Antibody Fv variants against a putative steroid delta-isomerase from Nitrospira

Target sequence: MTSENIPTVVAGYFTAIGEKDPDAWVACFAEQGTSYEPGAPAPLRGHVVLRQFLVEVLGAFEKIAMTQDHVFQSGNRVAVKFTGRGTGKNGRQVLFEGIDVFEINQAGKIQTMWGYWNPAALMAQLQA

Starting design: VH: QVQLVQSGAEVKKPGASVKVSCKASGYDFISASIHWVRQAPGQGLEWMGRIIPDTGITKYAPRLQDRVTMTRDTSTSTVYMELSSLRSEDTAVYYCARALIFLSGPFDYWGQGTTVTVSS VL: DVVMTQSPLSLPVTLGQPASISCKSSQSLVNIFGHTFLNWFQQRPGQSPRRLIYEASNRDSGVPDRFSGSGSGTDFTLKISRVEAEDVGVYYCMQSFEEPYTFGQGTRLEIK

The predicted pose of the binder on its target:
């Protein structure tokens, strides 16, 4: 699969989610790294708020696995189409997908991320 | 079922301190922040601050910053709000409320409220 | 701080008739994706607040469909299509766009 040329830090980002490891996840970001999330009012800047965001997401799941279906890179920008699969804490099976776009800095850390996914649709599966 | 259960009513004299507890159940305690909101008699709602239970990191309303302390005990899933140097103006019902950054949004569940009366 | 302004502050309504409450913010509550961080709460006499609406228009689970929220940017409306006796209480809008979260002054709904 030619998409195996995913940058190490981006692969680590998704691995940390699947391993439910918020410390490894924030370590993928620059110290002032920023994530734009559709359900968050302001961009999530810095490790404190980034970590809390992932802890909140992970709190809905007993298990979660992330698959990177397609990876596209141009210079220091990476776009990843992902599929997330999991079991909610209520035992429900959930399936969600989206696109994450990454800007990688010269130190090899995520400087900026934009998430294109639907939190309300995921929440509906966890509530149904 | 998500529940936030608060400690009982308090009567205090000016200059004393009060510590109100908020015990969370029915969800993963570290996966949401806990905020405190108070309501003086006949008045509206005032945000006091919040605590992130996983890290203990807090943010307080500037007006209360030097009198309020929020702590948590993850082993009992409990948050505490302490207000010192009490004044008659601190007479209010104190609520805890759960908030998430985005998935359920702010204040989807509230505690039952704790009445604190400050009188001489 | 973001200032939230409600009108009216007192709203007497005939049972079974519609009610409408306005909320205005001193700045836009919309993020870069177009999501709006305006919430509506109901406080019945002697009770804790209860959230009715989040993100301007999303009704919480268990909230009757006679409640609806609308608006974007800085101007928001809560509507009750047919007021029932149990709707008596104070209604608050609240912005959750930035901390400190701030509330409107409240609108007291009464049956006349």
């Amino acid at each position: 699969m030619t998409s195996e040329n995913i940058p190490t830090v981006v692969a680590g980002y998704f691995t940390a989610i699947g391993e439910k490891d918020p410390d490894a996840w924030v370590a993928c970001f620059a110290e002032q790294g920023t994530s734009y999330e559709p359900g968050a009012p302001a961009p999530l800047r810095g490790h404190v708020v980034l970590r809390q965001f992932l802890v909140e997401v992970l709190g809905a799941f007993e298990k979660i696995a992330m698959t990177q279906d397609h990876v596209f890179q141009s210079g220091n920008r990476v776009a990843v189409k992902f599929t997330g699969r999991g079991t909610g804490k209520n035992g429900r099976q959930v399936l969600f997908e989206g696109i994450d776009v990454f800007e990688i800095n010269q130190a090899g850390k995520i400087q900026t991320m934009w998430g294109y996914w639907n939190p309300a649709a995921l929440m509906a599966q966890l509530q149904a | 079922q998500v529940q936030l259960v608060q400690s009982g009513a308090e009567v205090k004299k000016p200059g004393a301190s009060v510590k109100v507890s908020c015990k969370a159940s029915g969800y993963d305690f570290i996966s949401a922040s806990i905020h405190w909101v108070r309501q003086a008699p006949g008045q509206g709602l005032e945000w006091m601050g919040r605590i992130i239970p996983d890290t203990g990191i807090t943010k307080y309303a500037p007006r209360l910053q030097d009198r309020v302390t929020m702590t948590r005990d993850t082993s009992t899933s409990t948050v505490y709000m302490e207000l010192s140097s009490l004044r008659s103006e601190d007479t209010a019902v104190y609520y805890c409320a759960r908030a998430l950054i985005f998935l359920s949004g702010p204040f989807d569940y509230w505690g039952q409220g704790t009445t604190v009366t400050v009188s001489s | 701080d973001v200032v939230m302004t409600q009108s009216p502050l007192s709203l007497p309504v005939t049972l079974g008739q519609p009610a409408s409450i306005s909320c205005k913010s001193s700045q836009s509550l919309v993020n870069i994706f177009g999501h709006t961080f305006l919430n509506w709460f109901q406080q019945r006499p002697g009770q804790s607040p209860r959230r009715l609406i989040y993100e301007a228009s999303n009704r919480d689970s268990g909230v009757p469909d006679r409640f609806s929220g609308s608006g974007s940017g800085t101007d928001f409306t809560l509507k009750i299509s047919r007021v029932e006796a149990e709707d008596v209480g104070v209604y608050y809008c609240m912005q959750s766009f930035e901390e400190p979260y701030t509330f409107g002054q409240g609108t007291r709904l009464e049956i006349k």

The site comprises target Y36 and the loop that follows it, a helical stretch from V48 to G59, and the segment from W114 to Q127, along with K89. Numbering runs sequentially along each chain, without an antibody numbering scheme. All structures and outcomes here are computed predictions of the interface, not measurements.

1. Problem: What does heavy-chain I30T/S31K/I101L/F102S, in CDR-H1 and CDR-H3, do to the starting design?

Solution: The modelled interface deteriorates sharply. Originally, heavy-chain I30 and S31 meet target V55, while heavy-chain I101 and F102 cover a largely nonpolar patch including target F53, V57 and W117. Small, polar serine probably fills this patch poorly, but the design cannot be placed reliably, and no substitution is tested separately.

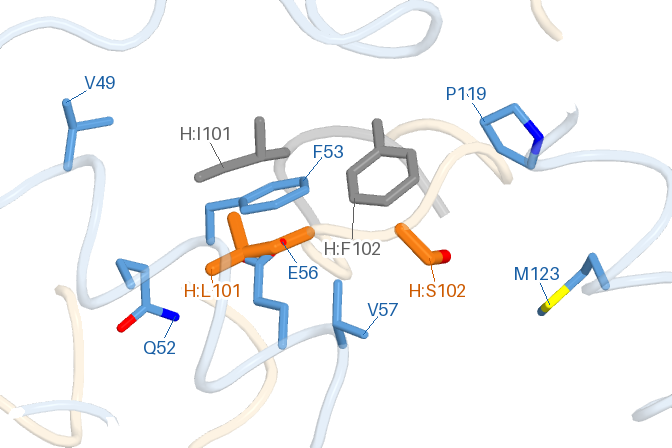
Heavy-chain I101L/F102S laid onto the earlier pose near target F53, E56 and V57, with old side chains gray, new ones orange and target residues blue. Each close-up shows one of several predicted models, with close polar atoms joined by dashes; some don't hold up in repeat predictions, and the text doesn't count them.

2. Problem: How does heavy-chain F102S fare alongside light-chain F37E, in CDR-L1?

Solution: It is predicted to bind far worse than the start, with no dependable pose. Two rings are removed, including light-chain F37, which lies against target G39, A40 and P41. That uncharged loop segment presumably offers glutamate little compensation for shedding water.

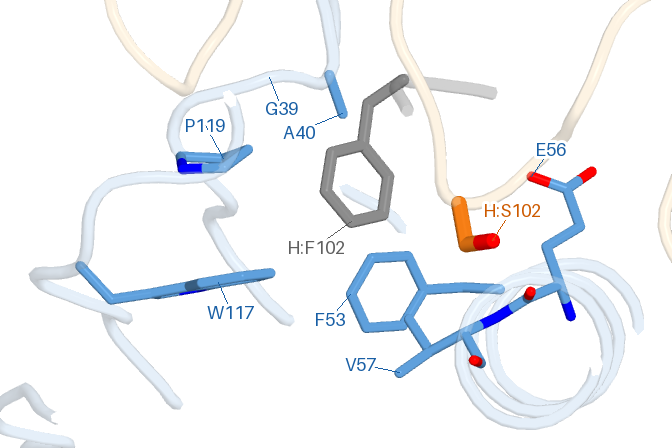
Heavy-chain F102S laid onto the earlier pose beside target F53, V57, W117 and P119.

3. Problem: What follows from heavy-chain I101Y with light-chain F33I/H35M/F37Q?

Solution: Predicted binding is much worse. The three light-chain rings originally line target Y36 through P41, and heavy-chain I101 sits between that loop and the helix. Lost ring packing or crowding by tyrosine could be responsible, though the new contacts are too uncertain to tell.

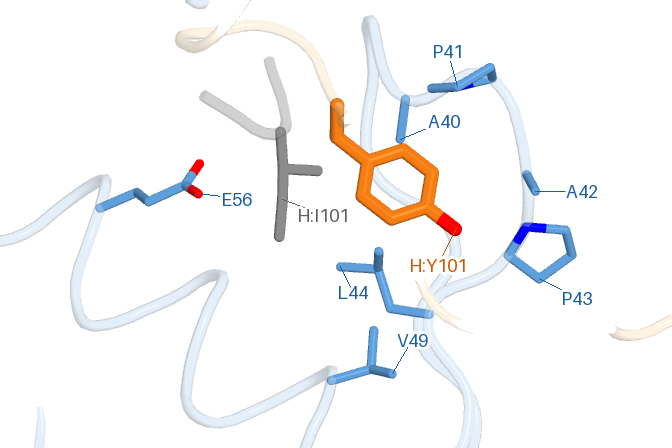
Heavy-chain I101Y near target A40, L44, V49 and E56.

4. Problem: What happens with heavy-chain F102T alone?

Solution: This one substitution makes the modelled interface deteriorate severely, leaving no trustworthy pose. Phenylalanine contacts target F53, V57, W117 and P119, and threonine is likely too short and polar to replace it. By extension, F102S may explain much of designs 1 and 2.

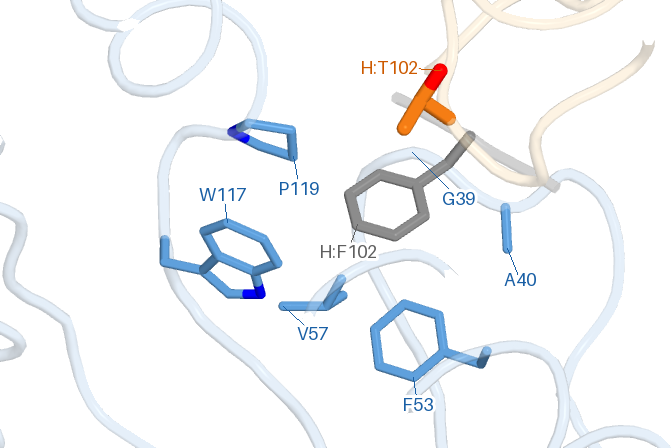
Heavy-chain F102T superimposed on the earlier pose, with target F53, V57, W117 and P119.

5. Problem: How does heavy-chain D54W/T55I/F102L/L103W, spanning CDR-H2 and CDR-H3, compare with the start?

Solution: It is predicted to bind far worse. Heavy-chain D54W removes the charge that pairs with target R51, while heavy-chain T55 and L103 originally only graze target R51 and M123, respectively. The lost salt bridge or bulky tryptophans may matter, but without a reliable structure the cause stays open.

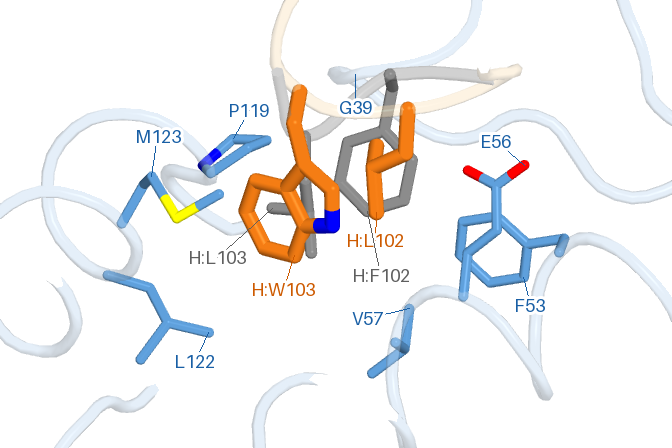
Heavy-chain F102L/L103W among target F53, V57, P119 and M123.

6. Problem: What is the effect of heavy-chain D54H with light-chain F37Q?

Solution: The modelled interface deteriorates greatly, and the binder's placement is uncertain. Histidine lacks aspartate's negative charge for target R51, and glutamine lacks the flat nonpolar face that covers target G39 to P41. Either loss could contribute.

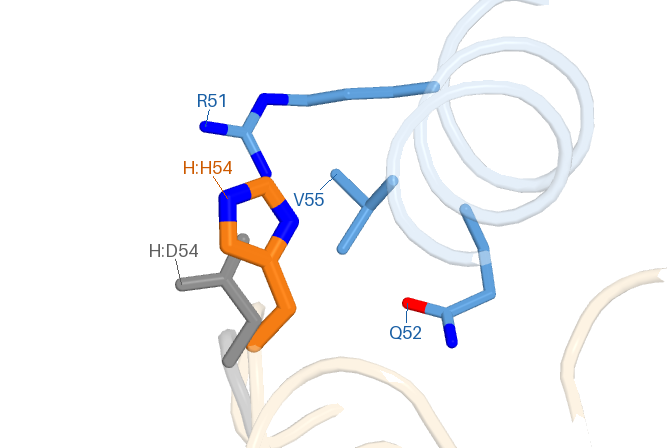
Heavy-chain D54H laid onto the earlier pose by target R51, Q52 and V55.

7. Problem: Where does heavy-chain D54Y with light-chain I32S/F33Y/F97L rank?

Solution: Far below the start in predicted binding. The salt bridge to target R51 is again removed. Light-chain I32 and F33 originally rest on target Y36, and light-chain F97, in CDR-L3, on target P41. No credible pose emerges to show which change matters.

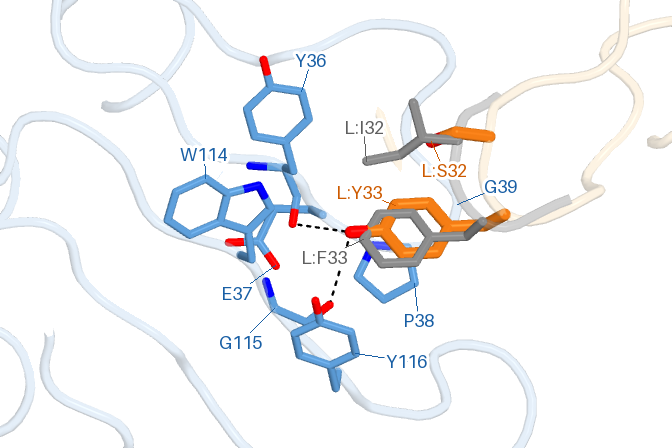
Light-chain I32S/F33Y beside target Y36, P38, W114 and Y116.

8. Problem: What does heavy-chain G105L, in CDR-H3, do?

Solution: The modelled interface improves, and this becomes the running best. Glycine makes no consistent contact, whereas leucine reaches target M123, plausibly burying more nonpolar surface. Nearby, heavy-chain F102 gains target L122 and heavy-chain L103 gains target P119, although heavy-chain I101 loses some packing and heavy-chain S31 trades its hydrogen bond to target V55 for simple contact.

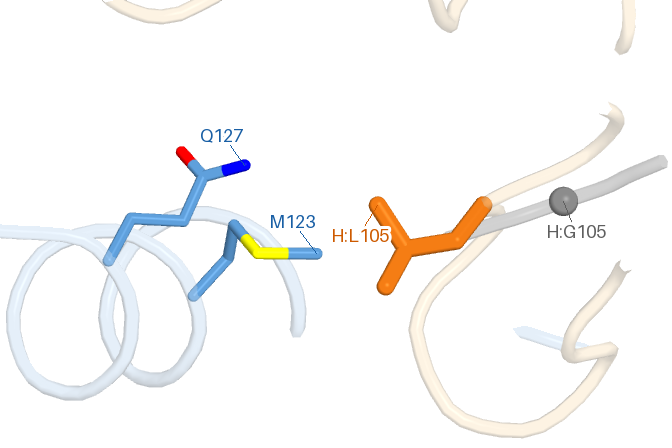
Heavy-chain G105L with target M123 and Q127.

9. Problem: How does the running best respond to light-chain F37I?

Solution: The design is predicted to bind worse, so phenylalanine stays. The ring spans target G39, A40 and P41, but isoleucine reaches only P41. Hydrophobicity alone appears insufficient, as this loop seems to suit a broad, flat side chain.

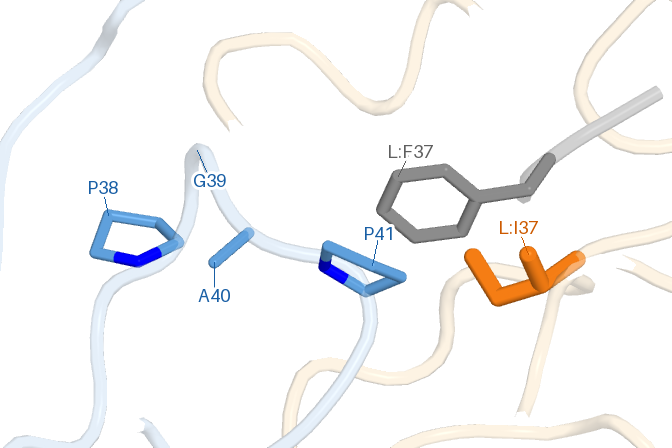
Light-chain F37I against target P38, G39, A40 and P41.

10. Problem: What comes of heavy-chain L100R, in CDR-H3?

Solution: Predicted binding is essentially unchanged, and the substitution is not kept. Both side chains lie against target E56. Despite its opposite charge, arginine forms no salt bridge in the model, so proximity does not guarantee pairing.

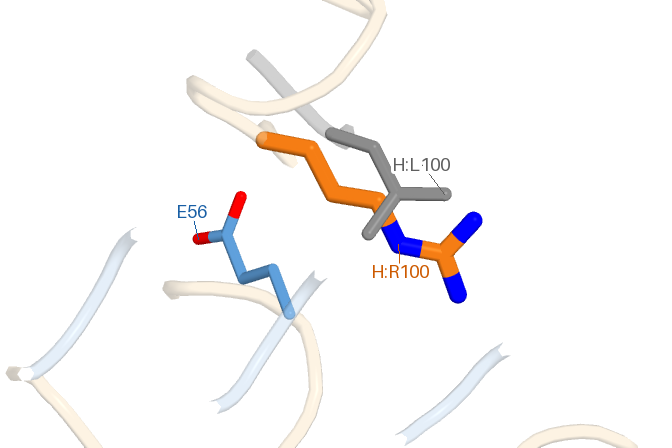
Heavy-chain L100R next to target E56.

11. Problem: How does heavy-chain I101L/F102L/L105I with light-chain F33Y fare?

Solution: It is predicted to bind better, and all four substitutions carry forward. Light-chain Y33 keeps the ring packing and adds hydrogen bonds to the backbone of target Y36 and G115, presumably through its hydroxyl. Heavy-chain residue 102 shifts from target V57, W117 and L122 toward L44 and Q52, while heavy-chain L103 takes up target F53, E56 and V57. Heavy-chain L101 keeps the backbone hydrogen bond to target E56, and heavy-chain I105 still meets target M123. New bonds and repacking may both help, but no substitution earns sole credit. Three also occur in much poorer designs, so context matters.

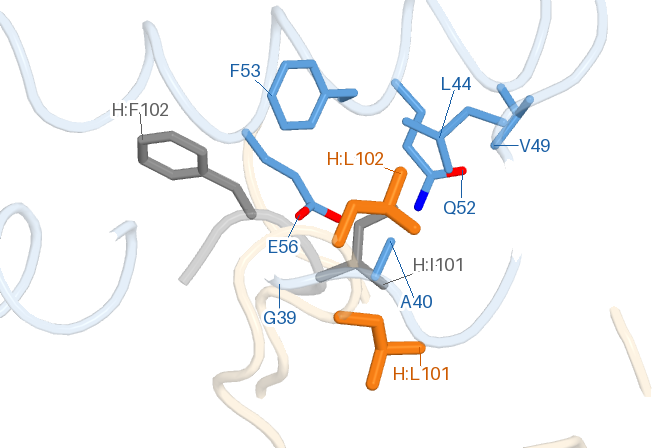
Heavy-chain I101L/F102L near target L44, Q52, F53 and E56.

12. Problem: What results from heavy-chain D28Q/S31R/I52T, in CDR-H1 and CDR-H2, with light-chain Y33H?

Solution: The modelled interface deteriorates sharply, and the running best stands. Heavy-chain Q28 touches target K89 without the former salt bridge, and light-chain H33 retains the hydrogen bond to target G115 but loses that to Y36. Heavy-chain residue 31 moves from target V55 to G59 and A60, while heavy-chain T52 still contacts target Q52. The lost polar interactions are plausible causes, though neither is isolated.

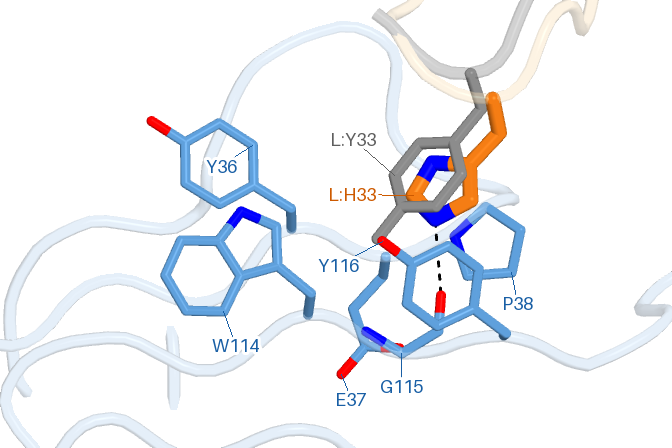
Light-chain Y33H beside target Y36, P38, G115 and Y116.

13. Problem: What about heavy-chain I30K/I57K/L103Y, across all three heavy-chain CDRs, with light-chain F97W?

Solution: This design is predicted to bind far worse and is set aside. Heavy-chain L103 contacts target F53, E56, V57, W117 and P119, of which tyrosine keeps only P119, suggesting that the larger ring fits poorly. Both lysines stay peripheral, like the isoleucines before them, and light-chain W97 still meets target P41, but these may share the cost.

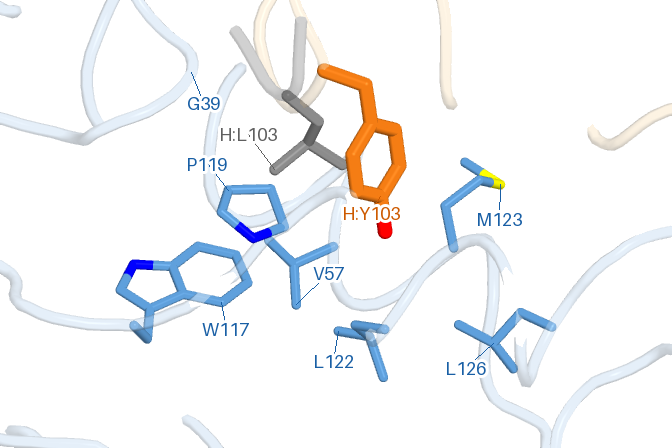
Heavy-chain L103Y among target V57, W117, P119 and M123.

14. Problem: How does heavy-chain L102F with light-chain H35V, in CDR-L1, compare?

Solution: The modelled interface improves, giving a new running best. The restored phenylalanine keeps leucine's contacts and adds target A40 and V49. Heavy-chain L103 loses target F53 but gains a backbone hydrogen bond with target G39. Light-chain V35 only brushes target P38, where histidine packed, so fuller filling by the ring is the likelier explanation, although the substitutions are not separated.

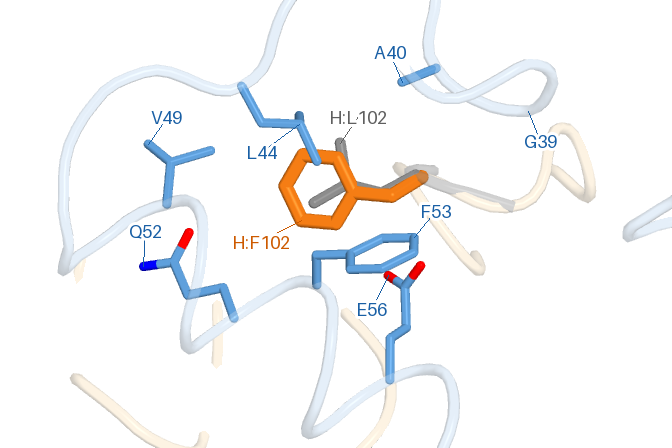
Heavy-chain L102F with target A40, L44, V49 and F53.

15. Problem: What does light-chain I32Y, in CDR-L1, change?

Solution: Predicted binding stays about level, and isoleucine is retained. Either residue rests on target Y36, and the larger ring finds no additional partner.

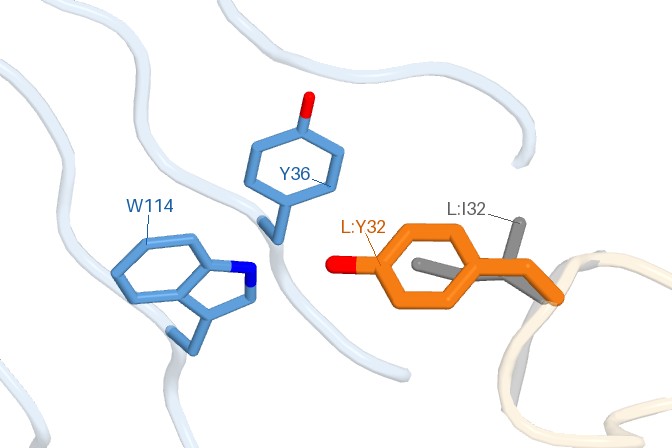
Light-chain I32Y near target Y36 and W114.

Design 14 is the best overall, with a confidently modelled interface, and is predicted to bind far better than the start. Its net substitutions are heavy-chain I101L/G105I and light-chain F33Y/H35V.

Final sequence: VH: QVQLVQSGAEVKKPGASVKVSCKASGYDFISASIHWVRQAPGQGLEWMGRIIPDTGITKYAPRLQDRVTMTRDTSTSTVYMELSSLRSEDTAVYYCARALLFLSIPFDYWGQGTTVTVSS VL: DVVMTQSPLSLPVTLGQPASISCKSSQSLVNIYGVTFLNWFQQRPGQSPRRLIYEASNRDSGVPDRFSGSGSGTDFTLKISRVEAEDVGVYYCMQSFEEPYTFGQGTRLEIK

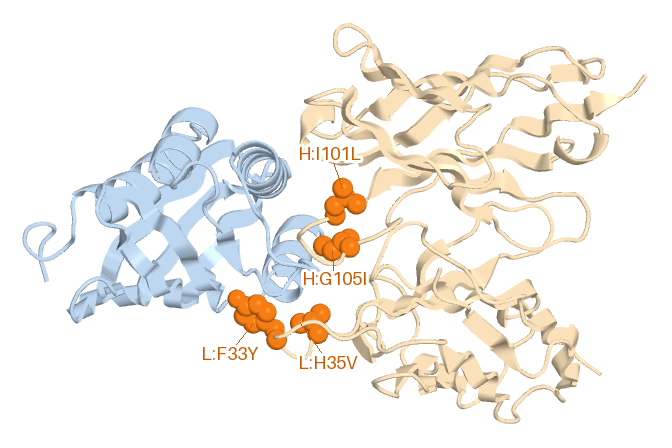
The whole final complex, with the target pale blue, the binder pale orange and side chains that differ from the start as orange spheres.

For this target, the predictions favor a hydrophobic CDR-H3. That means phenylalanine at heavy-chain 102 against target L44, V49 and F53, with leucine workable in some settings; leucine at heavy-chain 103 against target V57, W117 and P119; and leucine or isoleucine at heavy-chain 105 to reach target M123. Hydrogen bonds from this loop's backbone to target E56 and G39 accompany the packing.

Along target Y36 to P41, the predictions favor aromatic side chains: phenylalanine at light-chain 37 and, on evidence from combined substitutions, tyrosine at light-chain 33, which can also hydrogen-bond to the target backbone.

They disfavor a small polar residue at heavy-chain 102 and loss of the ring at light-chain 37. Less certainly, since these appear only in combinations, they disfavor large aromatics at heavy-chain 103 and removal of the acids at heavy-chain 54 and 28, which face target R51 and K89. Arginine at heavy-chain 100 and tyrosine at light-chain 32 bring no predicted gain.